# Side-chain substitutions in a minibinder against a SecDF P1 head subdomain protein

The target is the SecDF P1 head subdomain domain-containing protein from Burkholderiales.

Target sequence: MIGLIAGFALTCSVAAHAETVRIPVQSAAVAHDDVTNQDFVDVKLTPEGQRNLAAFTRDRVGKMIHIRADDVMLTSPTVMSPIEGGALRLSPGVDGFGGMSAQQIAQRLSTGSTINVSDDK

Starting binder sequence: SEEEVREIIENFRKMGFRFLKRYVSKKGTVYLFFKSKDGKYYYYFKTPEGDAFAEEGNNAKAAVEE

Computed backbone of the complex, before any changes:
Amino acid sequence: MIGLIAGFALTCSVAAHAETVRIPVQSAAVAHDDVTNQDFVDVKLTPEGQRNLAAFTRDRVGKMIHIRADDVMLTSPTVMSPIEGGALRLSPGVDGFGGMSAQQIAQRLSTGSTINVSDDK
Amino acid sequence: SEEEVREIIENFRKMGFRFLKRYVSKKGTVYLFFKSKDGKYYYYFKTPEGDAFAEEGNNAKAAVEE
């Protein structure tokens, strides 16, 4: 009898929230910061991107998150407060942006791309 | 706001960092500098348009020692 199956898988409604969120990007540009003498990538988010990132970071203060363009990990910062502002500055780590320059990242992100943000590798 | 900055500093302290210095640029960007238990220098910055943060060793040290 087939009926057993149906009913009780139910609870696919308890599917976990995605551990990865898509963050639509409006534009990105290299920003040279004279205080730290570094080049950063300043990303402007779409309204959807802003909402998605705010929701993702609101309950993840103190957690490390992983920011990727396509499948390339760019940086893995720790959330120190929710990011609600509609802009995001990407900072290079010790190894840079996964081997890419800030200019390469900004170019990759300048045409309506998305960033994927996750809370695990 | 001052409350947000204070909360960020406290969150860093809970993670074992020591607060070193605060600087506000003419464009309104707030820079916060920290030293970890390992002796490495870190910075965090928040722009008027949104939050941003970074971990950095040598460049943060130079900025603090100024």
């Amino acid at each position: 009898m087939i009926g057993l199956i149906a009913g009780f898988a139910l609870t696919c409604s308890v599917a976990a929230h995605a551990e990865t969120v898509r963050i639509p990007v409006q534009s990105a540009a290299v920003a040279h910061d004279d205080v730290t003498n570094q080049d950063f990538v300043d990303v402007k988010l779409t309204p959807e991107g802003q909402r998605n990132l705010a929701a993702f970071t609101r309950d993840r203060v103190g957690k490390m998150i992983h920011i990727r363009a396509d499948d390339v990990m760019l940086t893995s910062p720790t959330v120190m407060s929710p990011i609600e502002g509609g802009a995001l500055r990407l900072s290079p780590g010790v190894d840079g942006f996964g081997g890419m320059s800030a200019q390469q990242i900004a170019q990759r992100l300048s045409t309506g791309s998305t960033i994927n943000v996750s809370d695990d590798k | 706001s001052e409350e947000e900055v204070r909360e960020i500093i406290e969150n860093f302290r809970k993670m074992g960092f020591r607060f070193l210095k605060r600087y506000v640029s003419k464009k309104g960007t707030v820079y916060l500098f920290f030293k970890s238990k390992d002796g490495k220098y870190y910075y965090y910055f928040k722009t008027p348009e949104g939050d941003a943060f970074a971990e950095e060793g040598n460049n943060a040290k130079a900025a603090v020692e100024e």

All structures and effects on binding described here are computer predictions, not laboratory measurements.

## Mutant 1: V30I

Where V30I is made, the binder's predicted affinity is essentially preserved. Val30, in the binder's second strand, has no lasting contact with the target, and neither does isoleucine, which is one carbon larger. Binder Asn59 gains a hydrogen bond to the backbone of target Asn37, to no evident benefit. The starting sequence remains the best design so far.

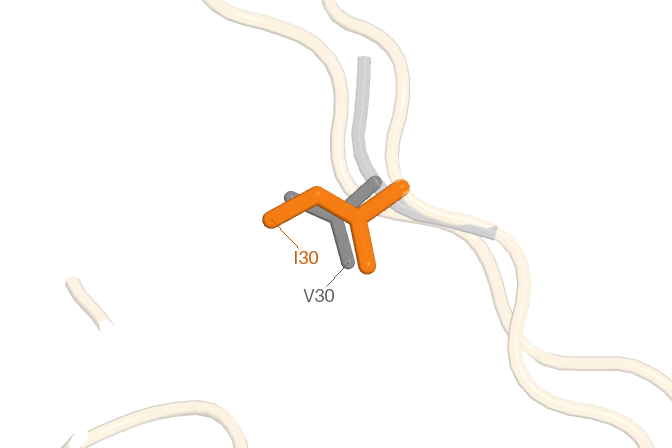
V30I, with the old side chain in gray and the new one in orange; target residues, blue in the close-ups, are here too distant to be drawn. Throughout, dashed lines are the polar contacts of just the one model drawn; a bond that most other predictions lack is treated as absent in the text.

## Mutant 2: E56D

Modelled binding to the target, given E56D, stays about level. Glu56, in the binder's fourth strand, only grazes target Pro92, and the shorter aspartate brushes target Gln38 instead. Keeping the charge while trading one marginal contact for another probably changes little. The substitution is not carried forward.

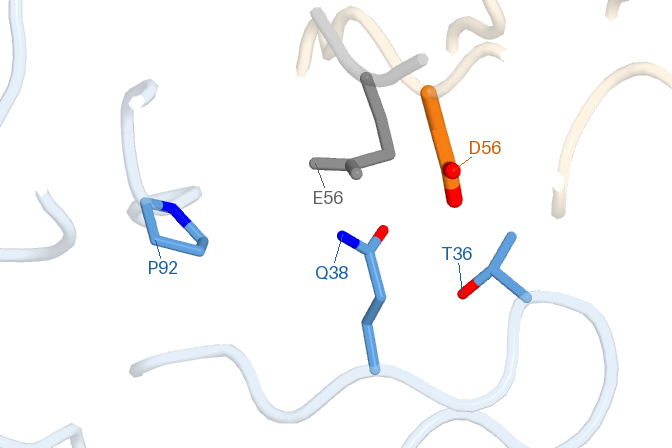
E56D, shown with target Thr36, Gln38 and Pro92.

## Mutant 3: A54T

In the A54T variant, predicted recognition of the target is about equal to that of the best design so far. Ala54, in the binder's fourth strand, has no consistent partner in the starting model. Thr54 lies against target Met80 and forms a main-chain hydrogen bond with the backbone of target Thr78. Such a bond does not require a threonine side chain, and the added contacts bring no clear gain, so Ala54 stays.

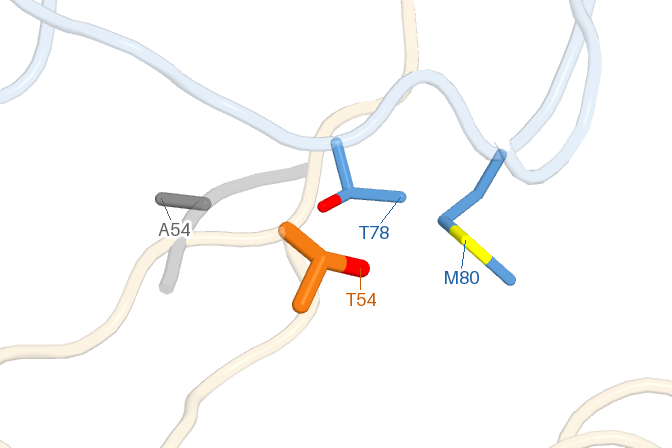
A54T, with the old binder laid onto the new pose beside target Thr78 and Met80.

## Mutant 4: F33L

F33L is predicted to render the binder less potent at binding the target than the best design so far. Phe33, in the binder's second strand, makes only glancing contact with target Val35, and the leucine mutant cannot be placed reliably. So light a contact hardly explains the loss, although the ring may also support neighboring binder side chains. Phe33 is retained.

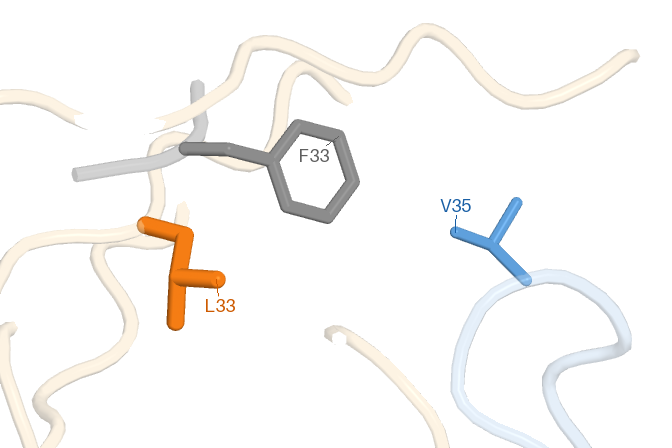
F33L, shown with target Val35.

## Mutant 5: Y43Q

Where Y43Q is made, computed affinity is roughly unchanged. Tyr43, in the binder's third strand, hydrogen-bonds to target Gln38 and rests against target Phe40. Glutamine can also form hydrogen bonds, but the mutant's modelled position is too uncertain to show whether it replaces either contact. The substitution is not adopted.

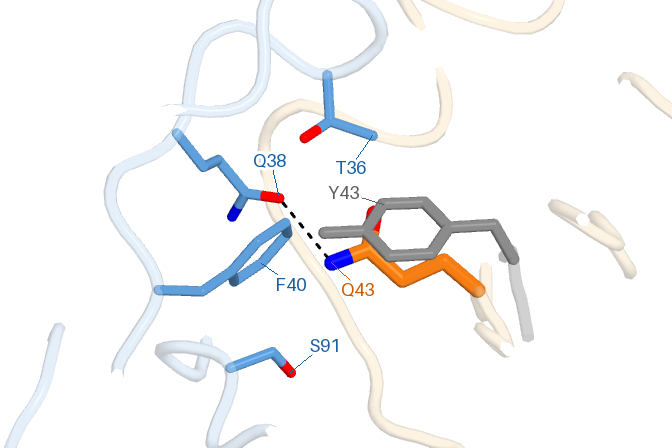
Y43Q, shown with target Thr36, Gln38, Phe40 and Ser91.

## Mutant 6: Y31F

Predicted binding, given Y31F, rises sharply. Tyr31, in the binder's second strand, hydrogen-bonds to target Asp33 and lies against both that residue and target Val35. Phenylalanine gives up the hydrogen bond, stays against Asp33 and reaches target Phe40. A plausible reading is that a plain ring suits this partly nonpolar site better than a hydroxyl that must shed water to enter it.

Contacts also shift elsewhere. Binder Tyr43 trades its hydrogen bond to target Gln38 for one to the backbone of target Pro92, and the backbones of binder Gly50 and Ala52 gain hydrogen bonds to target Ser81. The whole sheet may therefore sit better. Y31F is carried forward.

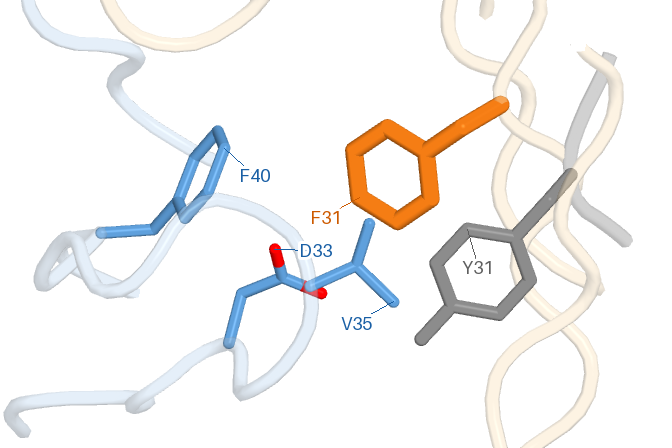
Y31F, shown with target Asp33, Val35 and Phe40.

## Mutant 7: F53V

In the F53V variant, modelled recognition is far poorer than in the best design so far. Phe53, in the binder's fourth strand, nestles among target Pro77, Val79, Ile83 and Leu88. The valine mutant has no dependable bound arrangement. Valine is hydrophobic too, but is probably too small to span this patch. Phe53 stays.

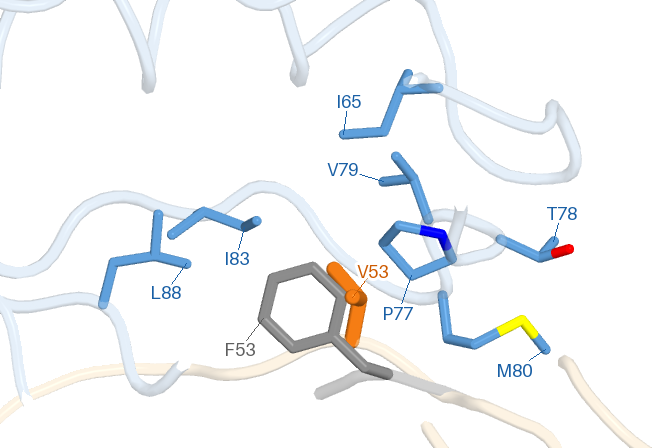
F53V, shown with target residues including Pro77, Val79, Ile83 and Leu88.

## Mutant 8: E66Q

E66Q is expected to make the binder more potent at binding the target than the best design so far. Glu66, the binder's C-terminal residue, has no persistent target contact, while glutamine just reaches target Val35. That touch seems too faint to explain the gain. Removing a negative charge might ease repulsion from target Asp33 and Asp34, which precede Val35. E66Q is carried forward alongside Y31F.

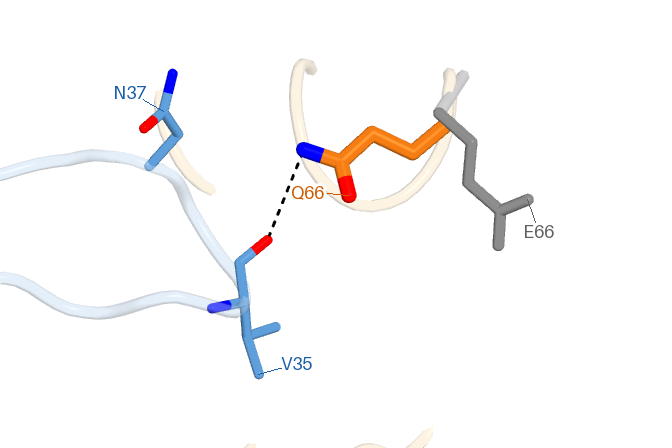
E66Q, shown with target Val35 and Asn37.

## Mutant 9: Y23K

Where Y23K is made, predicted affinity climbs. Tyr23, in the binder's first strand, leans on target Val35, and lysine, with its long hydrocarbon stem, maintains that contact. The backbone of binder Lys26 gains a hydrogen bond to target Asp34, while binder Glu55 loses touch with target Gly93. A positive charge may suit this acidic stretch of the target, although no salt bridge from Lys23 appears. Y23K joins Y31F and E66Q in the best design so far.

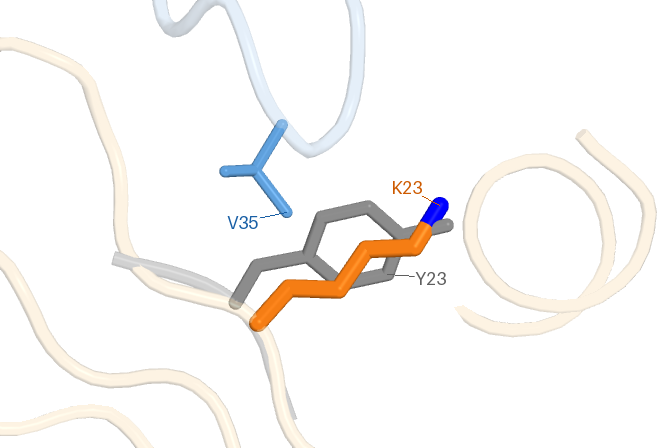
Y23K, shown with target Val35.

## Mutant 10: Y44F

Computed binding, given Y44F, drops. Tyr44, in the binder's third strand, sits against target Met80, as does phenylalanine. Neighboring binder Tyr43, however, loses its hydrogen bond to the backbone of target Pro92. The Tyr44 hydroxyl has no hydrogen-bond partner on the target, so its contribution may be indirect. The chemical change favored at position 31 does not transfer here, and Tyr44 is kept.

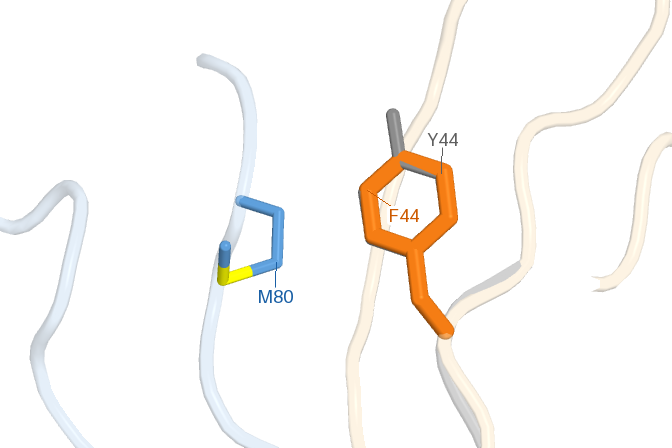
Y44F, shown with target Met80.

## Mutant 11: F53D

In the F53D variant, predicted recognition is much poorer than in the best design so far. Aspartate abandons the ring's contacts with target Pro77, Val79, Ile83 and Leu88, and merely skims target Arg89. Binder Phe33 parts from target Thr36, binder Gly50 loses its bond to target Ser81, and binder Tyr43 switches from target Pro92 to Ser91. A small, charged group probably can neither cover the nonpolar patch nor tolerate burial there. The substitution is set aside.

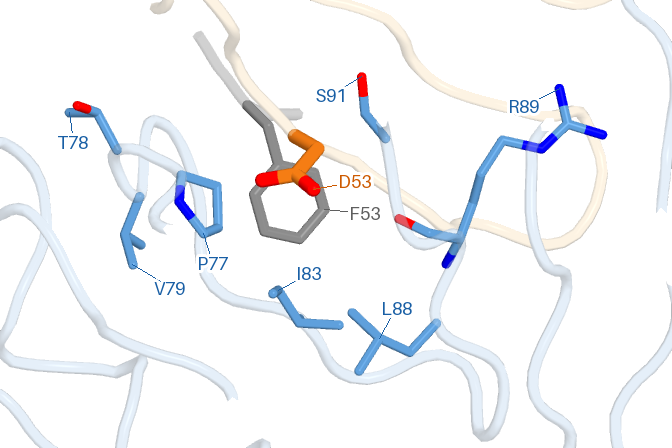
F53D, shown with target residues including Pro77, Val79, Ile83, Leu88 and Arg89.

## Mutant 12: E56V

E56V is predicted to leave the binder far less potent at binding the target. In the best design so far, binder Glu56 rests against target Val94, and valine does the same. The losses lie elsewhere: binder Phe33, Tyr43 and Phe53 give up their contacts with target Thr36, Pro92 and Val79, respectively. Since aspartate is tolerated in the starting background, this position may prefer an acidic or polar side chain, though the local contact does not show why. Glu56 is retained.

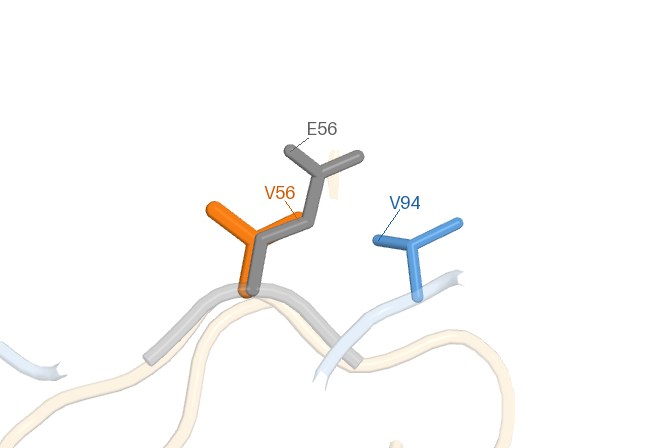
E56V, shown with target Val94.

## Mutant 13: F45Y

Where F45Y is made, modelled affinity falls. Phe45, in the binder's third strand, fits against target Phe40, Arg89 and Ser91. Tyrosine keeps these contacts and adds a hydrogen bond to Ser91, but binder Tyr43 loses its bond to target Pro92, and binder Phe53 loses contact with target Val79. Accommodating the hydroxyl may shift the sheet at a cost greater than the new bond repays. Phe45 stays.

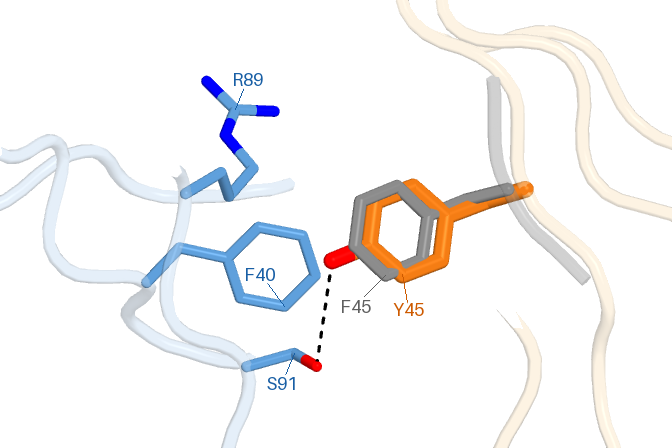
F45Y, shown with target Phe40, Arg89 and Ser91.

## Mutant 14: G50S

Predicted binding, given G50S, drops steeply. Gly50, in the binder's fourth strand, hydrogen-bonds through its backbone to target Ser81, whereas serine bonds to the backbone of target Arg89. Binder Thr29 and Thr47 also engage Arg89, and binder Tyr43 moves from target Pro92 to Ser91. Binder Ala52 loses its backbone pairing with target Met80, and binder Phe33 leaves target Thr36.

These changes suggest a shifted binding pose. Glycine may allow a close approach or a backbone shape that serine cannot match, and it is retained.

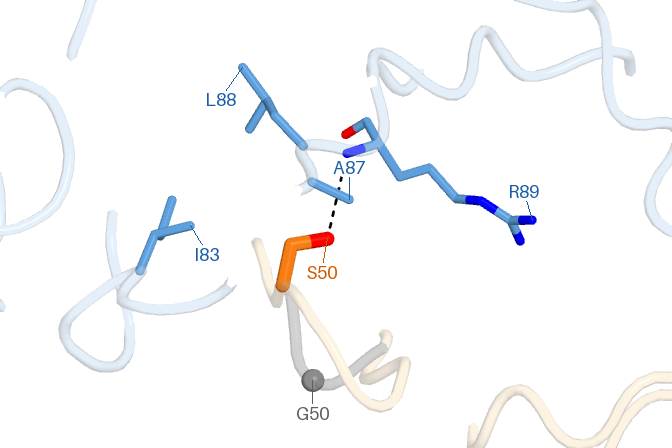
G50S, with the old binder laid onto the new pose beside target Ile83, Ala87, Leu88 and Arg89.

## Mutant 15: F12V

In the F12V variant, computed recognition is poorer than in the best design so far. Phe12 reaches from the binder's first helix to target Met80, while valine makes no sustained target contact. Binder Ala52 loses its backbone hydrogen bonds to target Ser81, and binder Thr47 and Asp51 pick up contacts with target Arg89. The large ring may help hold the target's Met80 loop against the binder's fourth strand. Phe12 is kept.

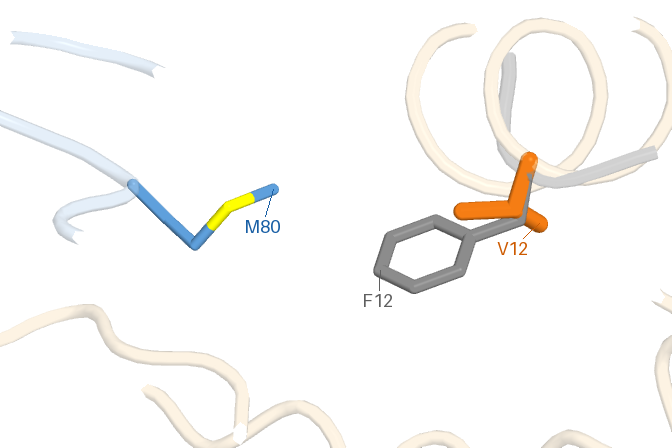
F12V, shown with target Met80.

## Mutant 16: K26R

K26R is expected to leave the binder about as potent at binding the target as the best design so far. Lys26, in a binder loop, lies against target Asp34 and hydrogen-bonds to it through the binder's backbone. Arginine preserves both interactions and the positive charge, which probably explains the tie. The substitution is not adopted.

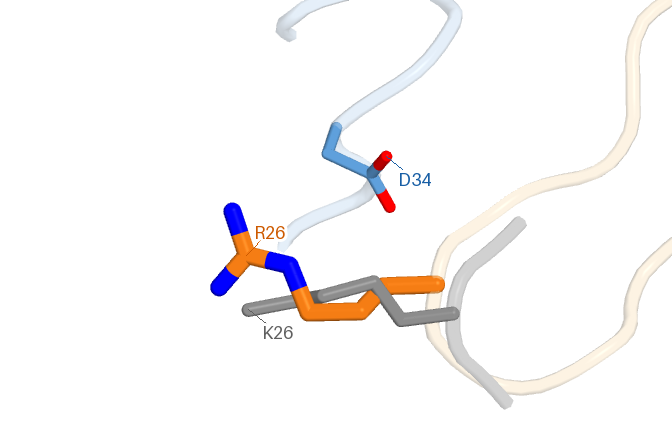
K26R, shown with target Asp34.

## Mutant 17: F53H

Where F53H is made, predicted affinity falls sharply. Of the target residues that binder Phe53 covers, histidine retains only Pro77, and it forms a hydrogen bond to the backbone of target Arg89. Binder Phe33, Tyr43 and Gly50 lose their links to target Thr36, Pro92 and Ser81, respectively. New contacts, from binder Tyr43 to target Thr36 and Ser91 and from binder Thr47 to target Arg89, do not compensate.

Taken with valine and aspartate, this smaller, more polar ring suggests that the site needs bulk and hydrophobicity together. Phe53 is retained.

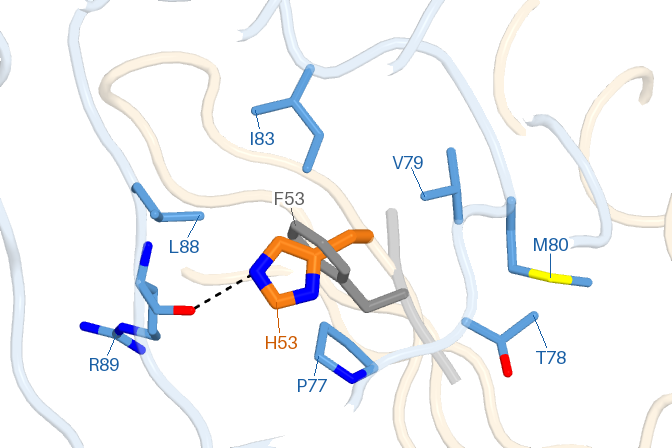
F53H, shown with target residues including Pro77, Val79, Ile83, Leu88 and Arg89.

## What the predictions favor

The best design overall carries Y23K, Y31F and E66Q, and is predicted to bind far better than the starting sequence, through a confidently modelled interface.

Final binder sequence: SEEEVREIIENFRKMGFRFLKRKVSKKGTVFLFFKSKDGKYYYYFKTPEGDAFAEEGNNAKAAVEQ

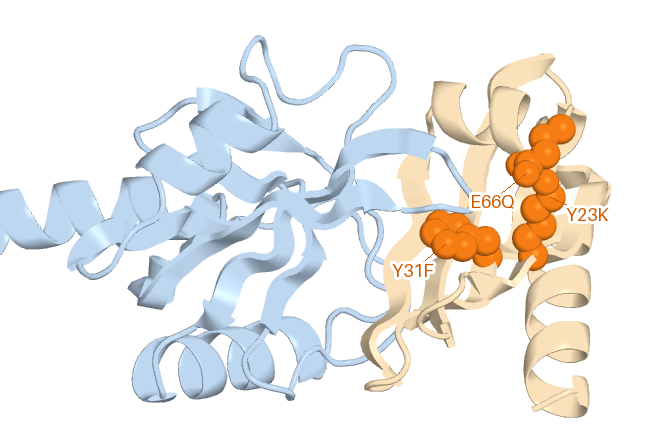
The whole final complex, with the target in pale blue, the binder in pale orange and the side chains that differ from the start as orange spheres.

The predictions favor a binder whose fourth strand pairs with the target backbone, through binder Ala52 and Ala54 opposite target Thr78, Met80 and Ser81. Along this strand, position 50 favors glycine, position 53 a large nonpolar ring to cover target Pro77, Val79, Ile83 and Leu88, and position 56 an acidic residue over valine. Around target Met80, the preferred binder residues are the aromatic Phe12 and Tyr44.

Near target Phe40, binder positions 31 and 45 both favor phenylalanine over tyrosine, and beside target Val35, binder position 33 favors phenylalanine over leucine. Lysine at binder position 23 and glutamine at 66 are also preferred, possibly because a less negative surface suits target Asp33 and Asp34. Binder positions 26, 30 and 54 tolerate the modest substitutions tried.

The predictions argue against shrinking Phe12, Phe33 or Phe53, placing a polar group at position 53, putting serine at position 50, or removing the hydroxyl of Tyr44. They also disfavor gaining a hydrogen bond at the expense of the existing fit, whose disturbance often shows as a broken bond between binder Tyr43 and the backbone of target Pro92.